The surface that the binder covered was a largely hydrophobic patch, bordered by a short helix on one side and by loops rich in glycine and aromatic residues on the other. It belonged to a T9SS type A sorting domain-containing protein from the Bacteroidota/Chlorobiota group.

Our target sequence: MKKILVIVCFSFCSYSFGQEFSFELFFEDSEGNQDSIVLGYDQNATDDIDSAFGEDNIISVPYNSGLDVRVTDEQKALTNFPNPIPATYHTKTQIIQKNCPTSFSVLAIDIVTENWPVTITWNSTLFNDICRNGSVFTSINPGGWWDTGSPSEFECGFYRVILLNENQTVFCDNTDYPEFPTNDNYSYLTDDNKAVSVFWFTFGNEDILLNIEDHVLSNVKAYPNPTDDKLWFDINKTDLESDKVELMDINGKGVKIKLNDDNSISIENLENGIYFLKLKFKNGSVLLKKIIKN

We began with an 87-residue minibinder, three helices preceded by an N-terminal tail: MYRIKLTESNQARFFGFMLLLVRLKRSPDKEQALRQVAEMLRRILAALRRDGKSEEDIEFVKRRLINQARHAARDHPDLVRRIFADV

The predicted pose of the binder on its target:
């Protein structure tokens, strides 16, 4: 029997203005049970459940007997240590309020099954562009809190931080790593004794994640946008690491352009389209801005 | 046993630290890669202090993150000891 290739909409299909992004994560347990979730972002979305984006709250729906995978707001519970608050929603589709380039976000993914290991697969080519080239799936709890009563049989992804652009599958296995006996995974039991294993996902840009600082540069404006000729910045150019700024296409191919004395760059010779401006500051911070040349 | 409440910024630094461990595993220059890991660890610990975390919580995070780095660079134990000596 030939497997039907399910083609998820690739990032190539519409980098036109205002389009949302979404992708599917596919899960299969050791007994062949299957499930999937949809993650994405749109500037007009909310971080709550919004039926306009196909999101439904299924927290009251019983778990499937084989494999059940859900997105939750458990990340809010991380902020209420030491008395975690249960999630307020479960969903199969979560579209968060972000746009390209995506700023940091954390999404909790619950896997409920007795049939480990679980294989997780996705389309890695969707994560090569500047919007998402730092997107990560991990079993390592970013908040560092754990329910110490968690089942000890689960070690899935203990040392794994998975870049979605470098991988297309991951295996979650119940394997002890004696050199690192402390379980960093978060898991818990429901009232009816189902084991919930929690994993974490973030959309991200690699440069932003590696250069996070405590100051705010998000108010920097580049104008006019769209533009057909010049682009001005409301910055102090002495704060920049260089007198050149980088302007890139969605694949990260670009040029360095000298900043004029009036805090402008000339782009009249560029083809029409979408570009990403990268500003690197002396303090190590990086700012990415979407620019529309018309 | 240990439970640590992190801000969104500190969660992001955790992801940055983890990305540096991926780079460390693949890096031809382990010393430079480990120095970047150590610098991110210092930023995380400083942020925890600014957030008012106890010294017990800070030491827990420190030990955990150094152990991750030690495992990632287990072929270079003397380098790890030297670079993390002042952390």
């Amino acid at each position: 029997m030939k497997k039907i290739l399910v083609i998820v909409c690739f990032s190539f299909c519409s980098y036109s203005f205002g389009q949302e992004f979404s992708f599917e994560l596919f899960f299969e347990d050791s007994e062949g049970n299957q499930d999937s979730i949809v993650l994405g972002y749109d500037q007009n979305a909310t971080d709550d459940i919004d039926s306009a984006f196909g999101e439904d709250n299924i927290i009251s729906v019983p778990y499937n007997s084989g494999l059940d995978v859900r997105v939750t707001d458990e990340q809010k519970a991380l902020t209420n240590f030491p008395n975690p608050i249960p999630a307020t929603y479960h969903t199969k589709t979560q579209i968060i309020q972000k746009n390209c380039p995506t700023s940091f976000s954390v999404l909790a993914i619950d896997i409920v099954t007795e049939n480990w290991p679980v294989t997780i697969t996705w389309n890695s080519t969707l994560f090569n562009d500047i919007c998402r080239n730092g997107s990560v799936f991990t079993s390592i709890n970013p908040g560092g809190w754990w329910d110490t009563g968690s089942p000890s049989e689960f070690e899935c992804g203990f040392y794994r931080v998975i870049l979605l652009n470098e991988n297309q599958t991951v295996f979650c296995d119940n394997t002890d790593y004696p050199e690192f006996p402390t379980n960093d995974n978060y898991s818990y039991l429901t009232d009816d004794n189902k084991a919930v294993s929690v994993f974490w996902f973030t959309f991200g840009n690699e440069d932003i994640l590696l250069n996070i600082e405590d100051h705010v540069l998000s108010n920097v404006k580049a104008y006019p946008n769209p533009t057909d000729d010049k682009l001005w910045f409301d910055i102090n150019k002495t704060d920049l690491e260089s007198d050149k700024v980088e302007l890139m296409d969605i694949n990260g191919k670009g040029v360095k352009i000298k900043l004029n004395d009036d805090n402008s760059i000339s782009i009249e010779n560029l083809e029409n389209g979408i570009y990403f401006l990268k500003l690197k500051f002396k303090n190590g911070s990086v700012l990415l801005k979407k620019i529309i040349k018309n | 046993m240990y439970r640590i409440k992190l801000t969104e910024s500190n969660q992001a630094r955790f992801f940055g630290f983890m990305l540096l461990l991926v780079r460390l595993k693949r890096s031809p220059d382990k010393e430079q890669a480990l120095r970047q890991v150590a610098e991110m660890l210092r930023r995380i610990l400083a942020a925890l202090r600014r957030d008012g975390k106890s010294e017990e919580d800070i030491e827990f995070v420190k030990r955990r993150l150094i152990n991750q780095a030690r495992h990632a660079a287990r072929d270079h134990p003397d380098l790890v000891r030297r670079i993390f000596a002042d952390v």

Each round edited the best design so far, which I'll call the template. Every structure, and every gain, loss or tie, was computed rather than measured.

## Round 1: F14M + M40I + H71W

Predicted affinity for the F14M + M40I + H71W variant stayed about the same. In helix 1, M14 settled against the target's P142 and W145, where phenylalanine had only grazed P142. However, position 40 in helix 2 let go of the target's L210, and position 71 in helix 3 lost the target's F180. Gains and losses may have cancelled, and the template stood.

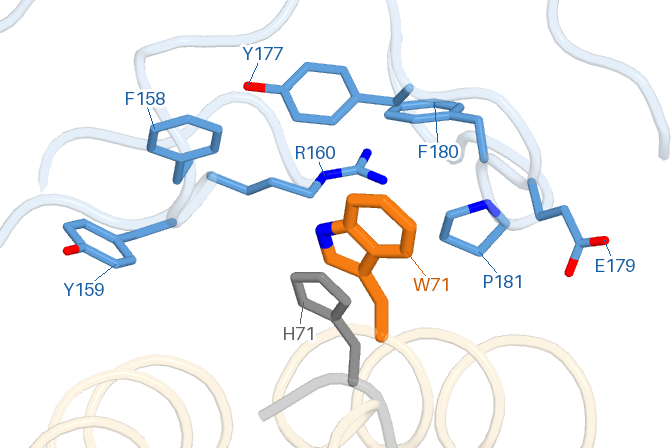
H71W near the target's F158, Y159 and F180, with the old side chain gray, the new one orange and target residues blue. These views use one predicted model apiece and draw its polar contacts as dashes; only those that persist from model to model count as bonds in the text.

## Round 2: M1I + G16R + R43K

Where M1I + G16R + R43K was made, predicted affinity fell sharply, and the binder could not be placed reliably. Before, M1 had brushed the target's T148, G16 had sat by the target's L209 and L210, and R43 had paired with the target's E213. Arginine crowding those leucines was a plausible cause, but no edit was isolated.

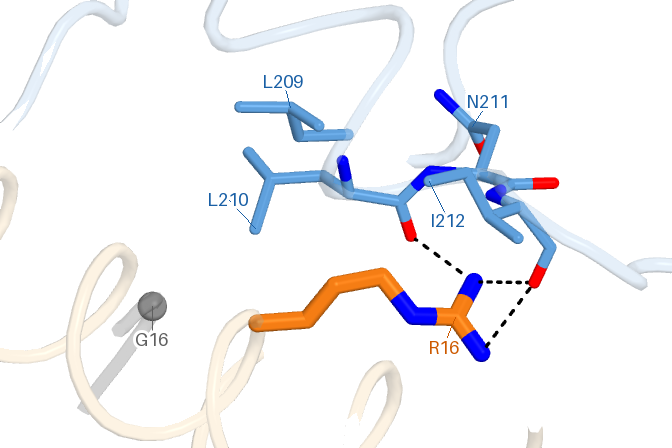
G16R beside the target's L209, L210 and I212.

## Round 3: F15R + R23H

Relative to the template, F15R + R23H was predicted to bind worse. In helix 1, F15 had filled a pocket lined by the target's F104, V136, T138, P142, T202 and L209. Arginine reached only part of it and brought a charge into greasy surroundings. H23 reduced a salt bridge with the target's E206 to a hydrogen bond. Either could have been costly.

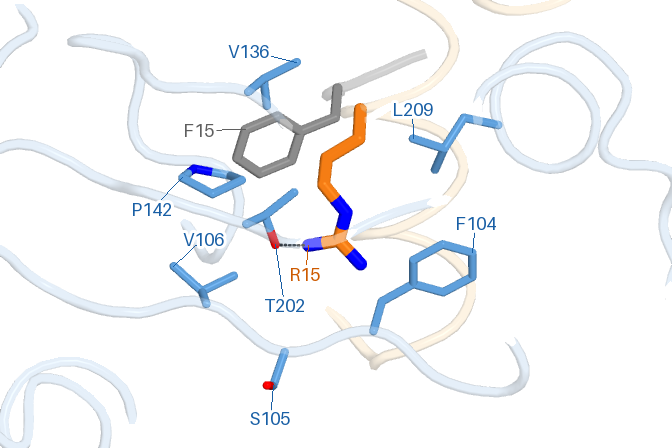
F15R among the target's F104, V136, P142 and L209.

## Round 4: F15I

F15I was expected to strengthen the complex, and it became the template. Isoleucine kept the target's F104, V136, P142 and L209 while giving up T138 and T202. Nearby, the binder's F14 reached the target's W146, and its L19 reached V161. A smaller hydrophobic side chain perhaps let the whole helix seat better.

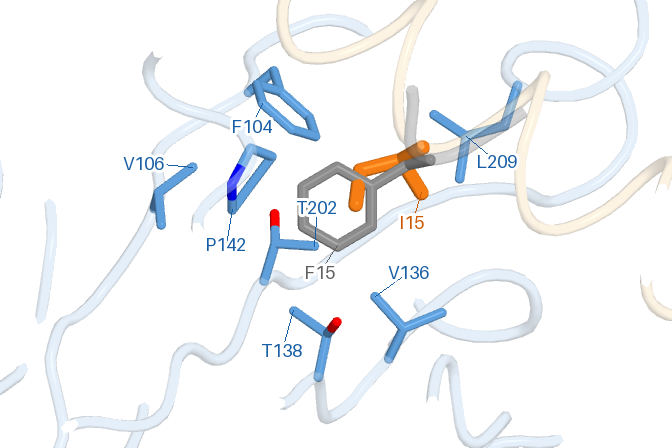
F15I in the pocket around the target's F104, V136, P142 and L209.

## Round 5: I4V + E8R + R64E

Predicted affinity for I4V + E8R + R64E went up, and all three edits were carried forward. The binder shifted. Its position 4, previously skimming the target's G143 and G144, now made a backbone hydrogen bond with W145, while M1 made one with the target's D147. The tail was pairing much as a strand does.

R8 kept the old contact with the target's F104, adding a hydrogen bond to its backbone and a salt bridge to the target's E74. In helix 3, position 64 moved from the target's W146 to W145 and hydrogen-bonded to N183, despite the like charge of D184 nearby. No single edit could take the credit.

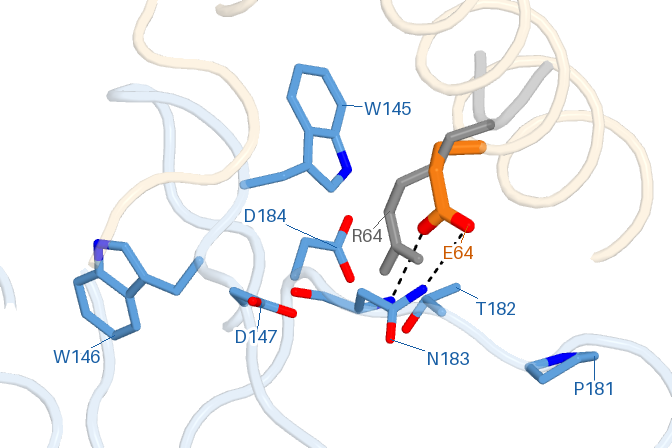
R64E near the target's W145, N183 and D184.

## Round 6: Y2R

With Y2R, the binder's modelled affinity dropped steeply. The tyrosine had lain along the target's G143 through W146, whereas arginine hardly met the surface, and the binder's M1 and R3 lost their backbone bonds. Glycines leave a loop's backbone exposed, and a flat ring resting there probably anchored the tail.

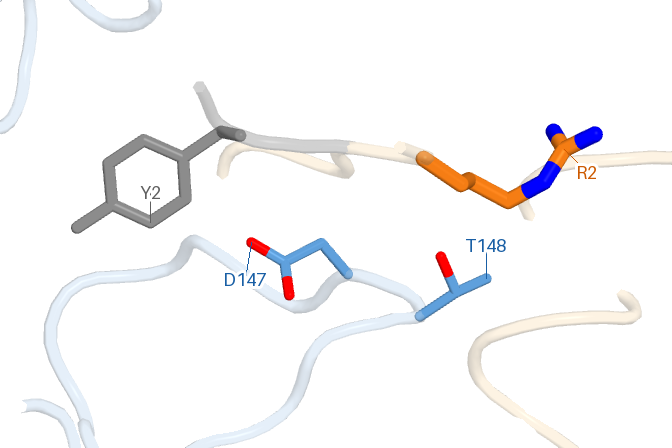
Y2R near the target's D147 and T148, with the old binder laid onto the new pose.

## Round 7: L6I

Compared with the template, L6I was computed to bind far worse. In the tail, leucine had covered the target's G143, G144 and W145 and made a backbone hydrogen bond with G143. Isoleucine merely touched G143, and the binder's M1 lost its bond to the target's D147. Since these side chains are isomers, the fit apparently depended on leucine's particular shape.

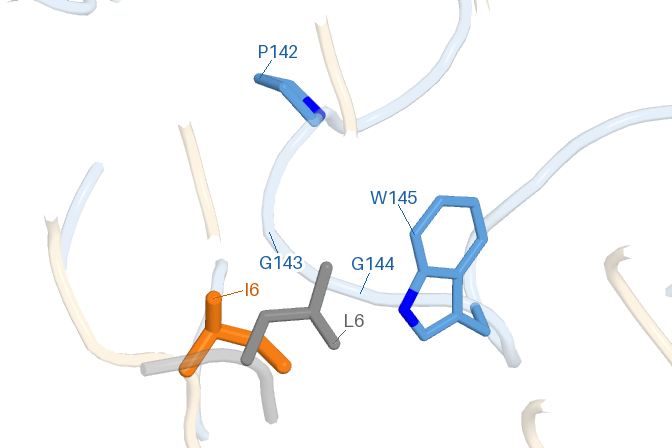
L6I against the target's G143, G144 and W145.

## Round 8: R3N + M40Q

R3N + M40Q was expected to weaken the complex greatly. The binder's R3 had bonded through its backbone to the target's W145 and leaned on D147. Asparagine went to the target's F81 instead, and the pose moved. The more polar Q40 also loosened contact with the target's L210, so the blame could not be divided.

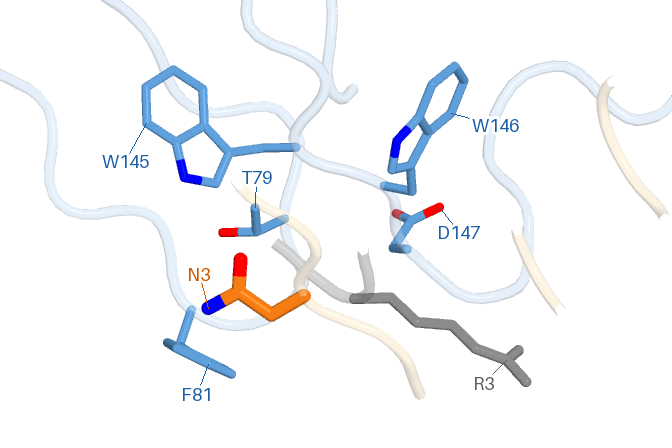
R3N near the target's F81, W145 and D147.

## Round 9: A12G + F14M

Predicted affinity for A12G + F14M rose, giving us a new template. Both residues actually gave up contact: G12 eased off the target's F104 and I212, and M14 kept P142 and W145 but left I140. Elsewhere, the binder's Y2 bonded to the target's Q75 backbone, V22 met L163, and E64 met T182.

Less bulk on helix 1 may have let other parts settle. F14M had also appeared in round 1's tie, but with different partners, so its own effect remained unclear.

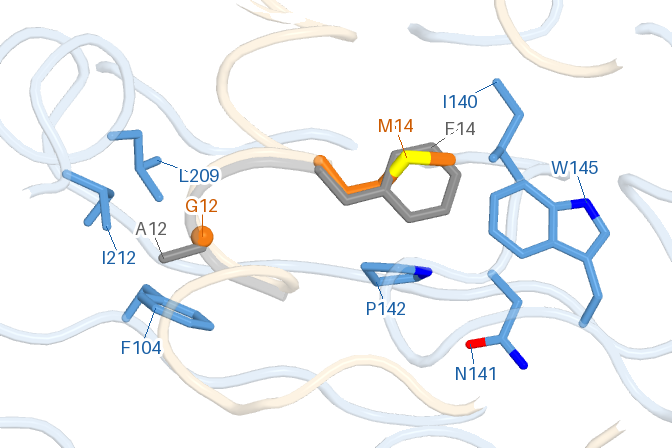
F14M and A12G near the target's F104, P142, W145 and I212.

## Round 10: L6V + L20D

Where L6V + L20D was made, computed affinity slid a long way. Valine, like isoleucine, touched only the target's G143 and lost the backbone bond, and the pose shifted. In helix 1, D20 still lay against the target's L210, but now offered a charge to a hydrophobic partner. Both edits were plausible liabilities.

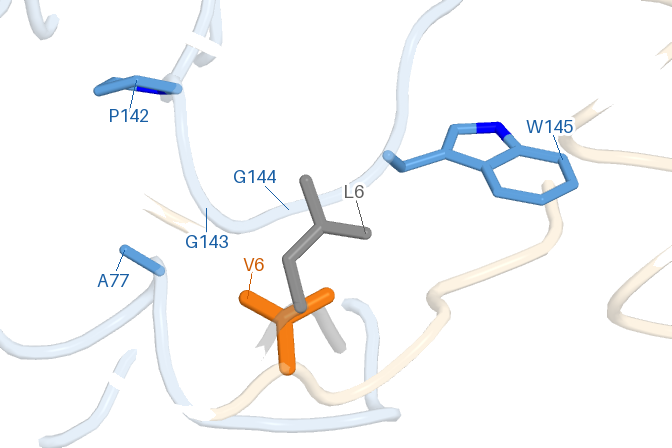
L6V beside the target's G143, G144 and W145.

## Round 11: I15F + M18W

Relative to the template, I15F + M18W was predicted to bind much worse. The restored F15 reached the target's V106 and V136 but left F104. W18 kept the target's I140, P142 and V161 but lost T138, and the binder's Q11 came off F104 and P142. Two large rings on neighboring turns may have crowded helix 1.

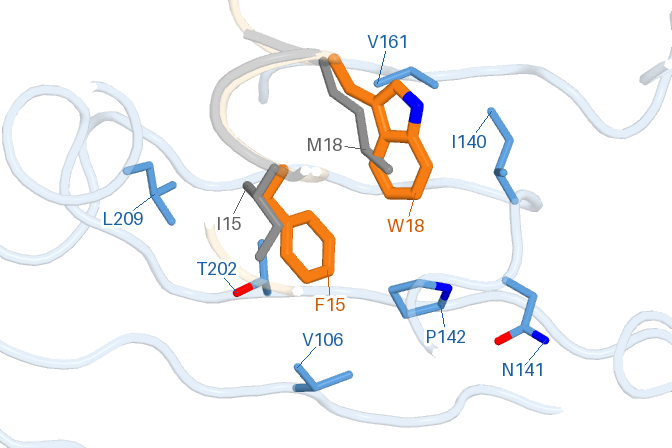
I15F and M18W among the target's V106, I140, P142 and V161.

## Round 12: Y2R + S9W + R70N

Y2R + S9W + R70N was expected to leave the complex far weaker. The binder's W9 gained a firmer contact with the target's I212, while N70 lost F180. Arginine again abandoned the tyrosine's place on the glycine loop, the binder moved, and its residues 1, 3 and 4 lost their backbone bonds. Given round 6, Y2R was the likeliest cause.

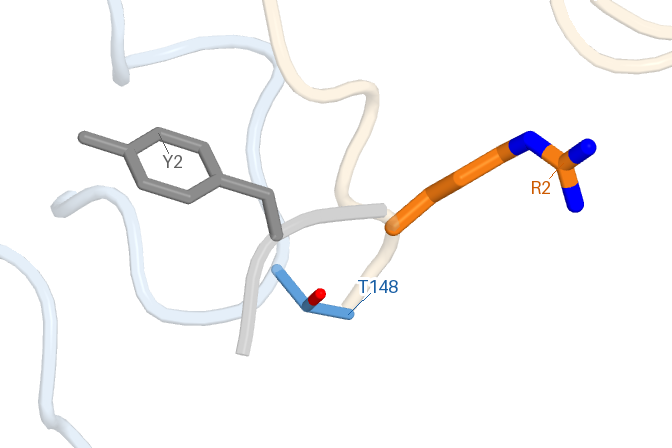
Y2R near the target's T148, with the old binder laid onto the new pose.

## Round 13: R3H + V4D + L6H

Predicted affinity for R3H + V4D + L6H went down heavily. All three tail positions had made backbone bonds with the target's W145 or G143. Now the binder's H3 only grazed the target's Q75, and D4 and H6 found no lasting partner. Together, the new side chains apparently could not hold the tail's backbone in place.

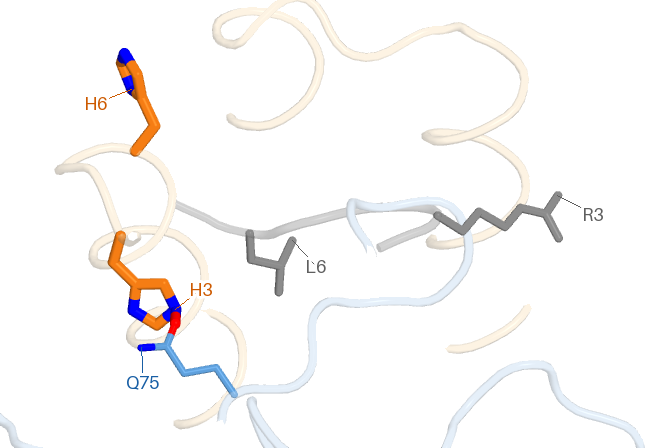
L6H and R3H with the target's Q75, the old binder laid onto the new pose.

## Round 14: V4Y

With V4Y alone, the binder's predicted affinity plunged. Tyrosine lay against the target's W146 but gave up valine's backbone bond to W145, and the binder's M1 and Y2 lost hydrogen bonds too. Compact valine favors an extended backbone, and the large ring probably pulled the tail out of alignment.

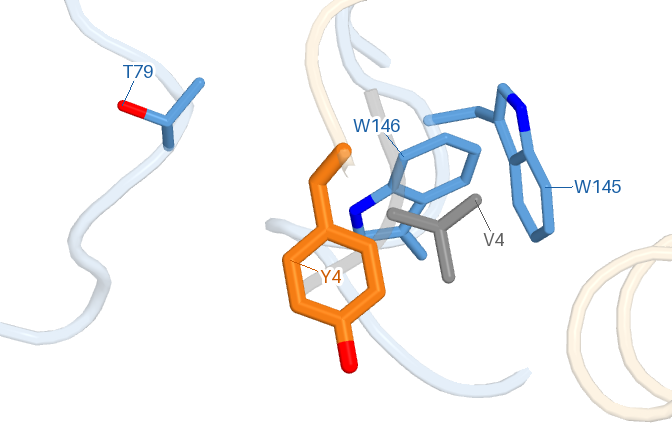
V4Y beside the target's T79, W145 and W146.

## Round 15: Q68K

Against the template, Q68K was predicted to bind about the same. In helix 3, lysine kept glutamine's contacts with the target's I140 and T182, added Y159, and turned the hydrogen bond with D184 into a salt bridge. The binder's E64 also came near the like-charged D184, perhaps offsetting any gain. The template kept Q68.

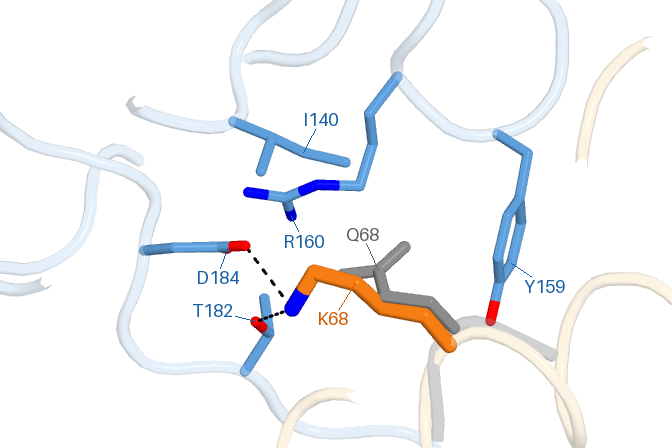
Q68K among the target's I140, Y159, T182 and D184.

## Round 16: R3K

R3K was expected to leave the complex essentially unchanged, and it was not adopted. Lysine preserved the backbone bond with the target's W145 and the contact with D147. Another long, positive side chain apparently served here, whereas asparagine and histidine, each tried with other edits, had lost both.

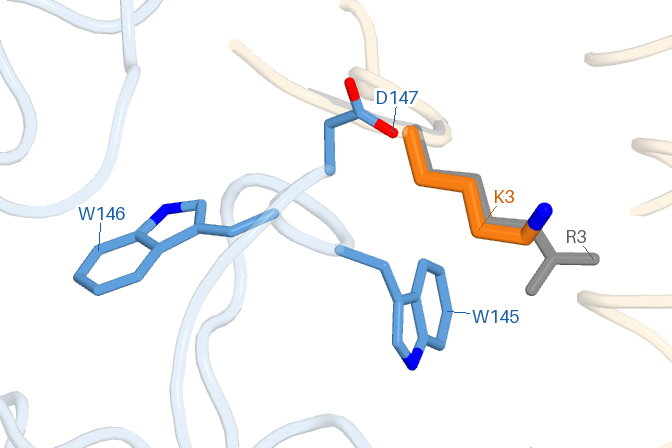
R3K alongside the target's W145, W146 and D147.

## Round 17: V4R + L6F + G16T

Predicted affinity for V4R + L6F + G16T fell far below the template's. The binder's R4 and F6 still touched the target's W145 and G143, respectively, but neither kept its backbone bond, and the pose shifted. T16 packed against the target's L209 and L210, which glycine had only skimmed, and bonded to the L209 backbone. Whatever that contributed, the disturbed tail probably outweighed it.

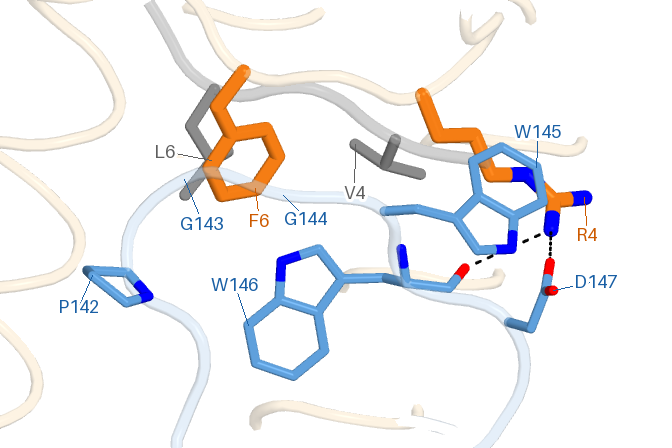
L6F and V4R along the target's P142 through D147.

## What the target wanted

The best design came from round 9 and carried I4V + E8R + A12G + F14M + F15I + R64E. It was predicted to bind far better than the start, with a confidently modelled interface.

The final sequence: MYRVKLTRSNQGRMIGFMLLLVRLKRSPDKEQALRQVAEMLRRILAALRRDGKSEEDIEFVKRELINQARHAARDHPDLVRRIFADV

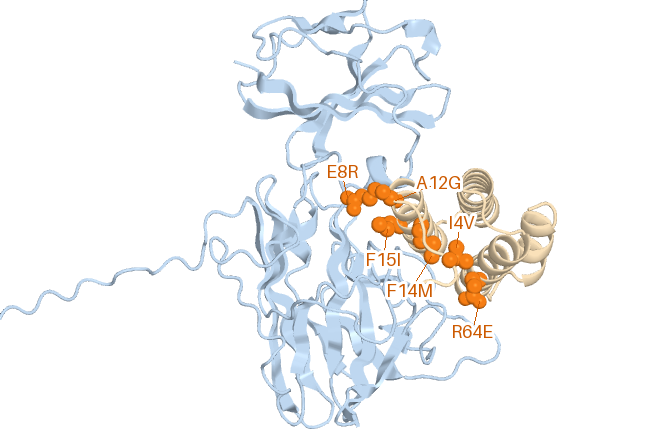
The final complex, with the target pale blue, the binder pale orange and side chains that differ from the start as orange spheres.

Above all, the predictions favored a tail paired backbone to backbone with the target's G143 through D147. That meant tyrosine at binder position 2, arginine or lysine at 3, compact valine at 4 and leucine at 6.

On helix 1, they favored moderate hydrophobic side chains, with I15, M14 and M18 surrounding the target's P142, and little bulk at 12. The binder's L20 and M40 covered the target's L210, while R23 and R26 paired with E206 and E166. On helix 3, E64 and either glutamine or lysine at 68 supplied polar contacts to the target's T182 through D184. Many of these positions were tested only in groups, or not at all.

The predictions argued against added bulk at binder positions 15 and 18, charges facing the hydrophobic patch, and most of all any edit that cost the tail its backbone bonds, even one as mild as leucine to isoleucine.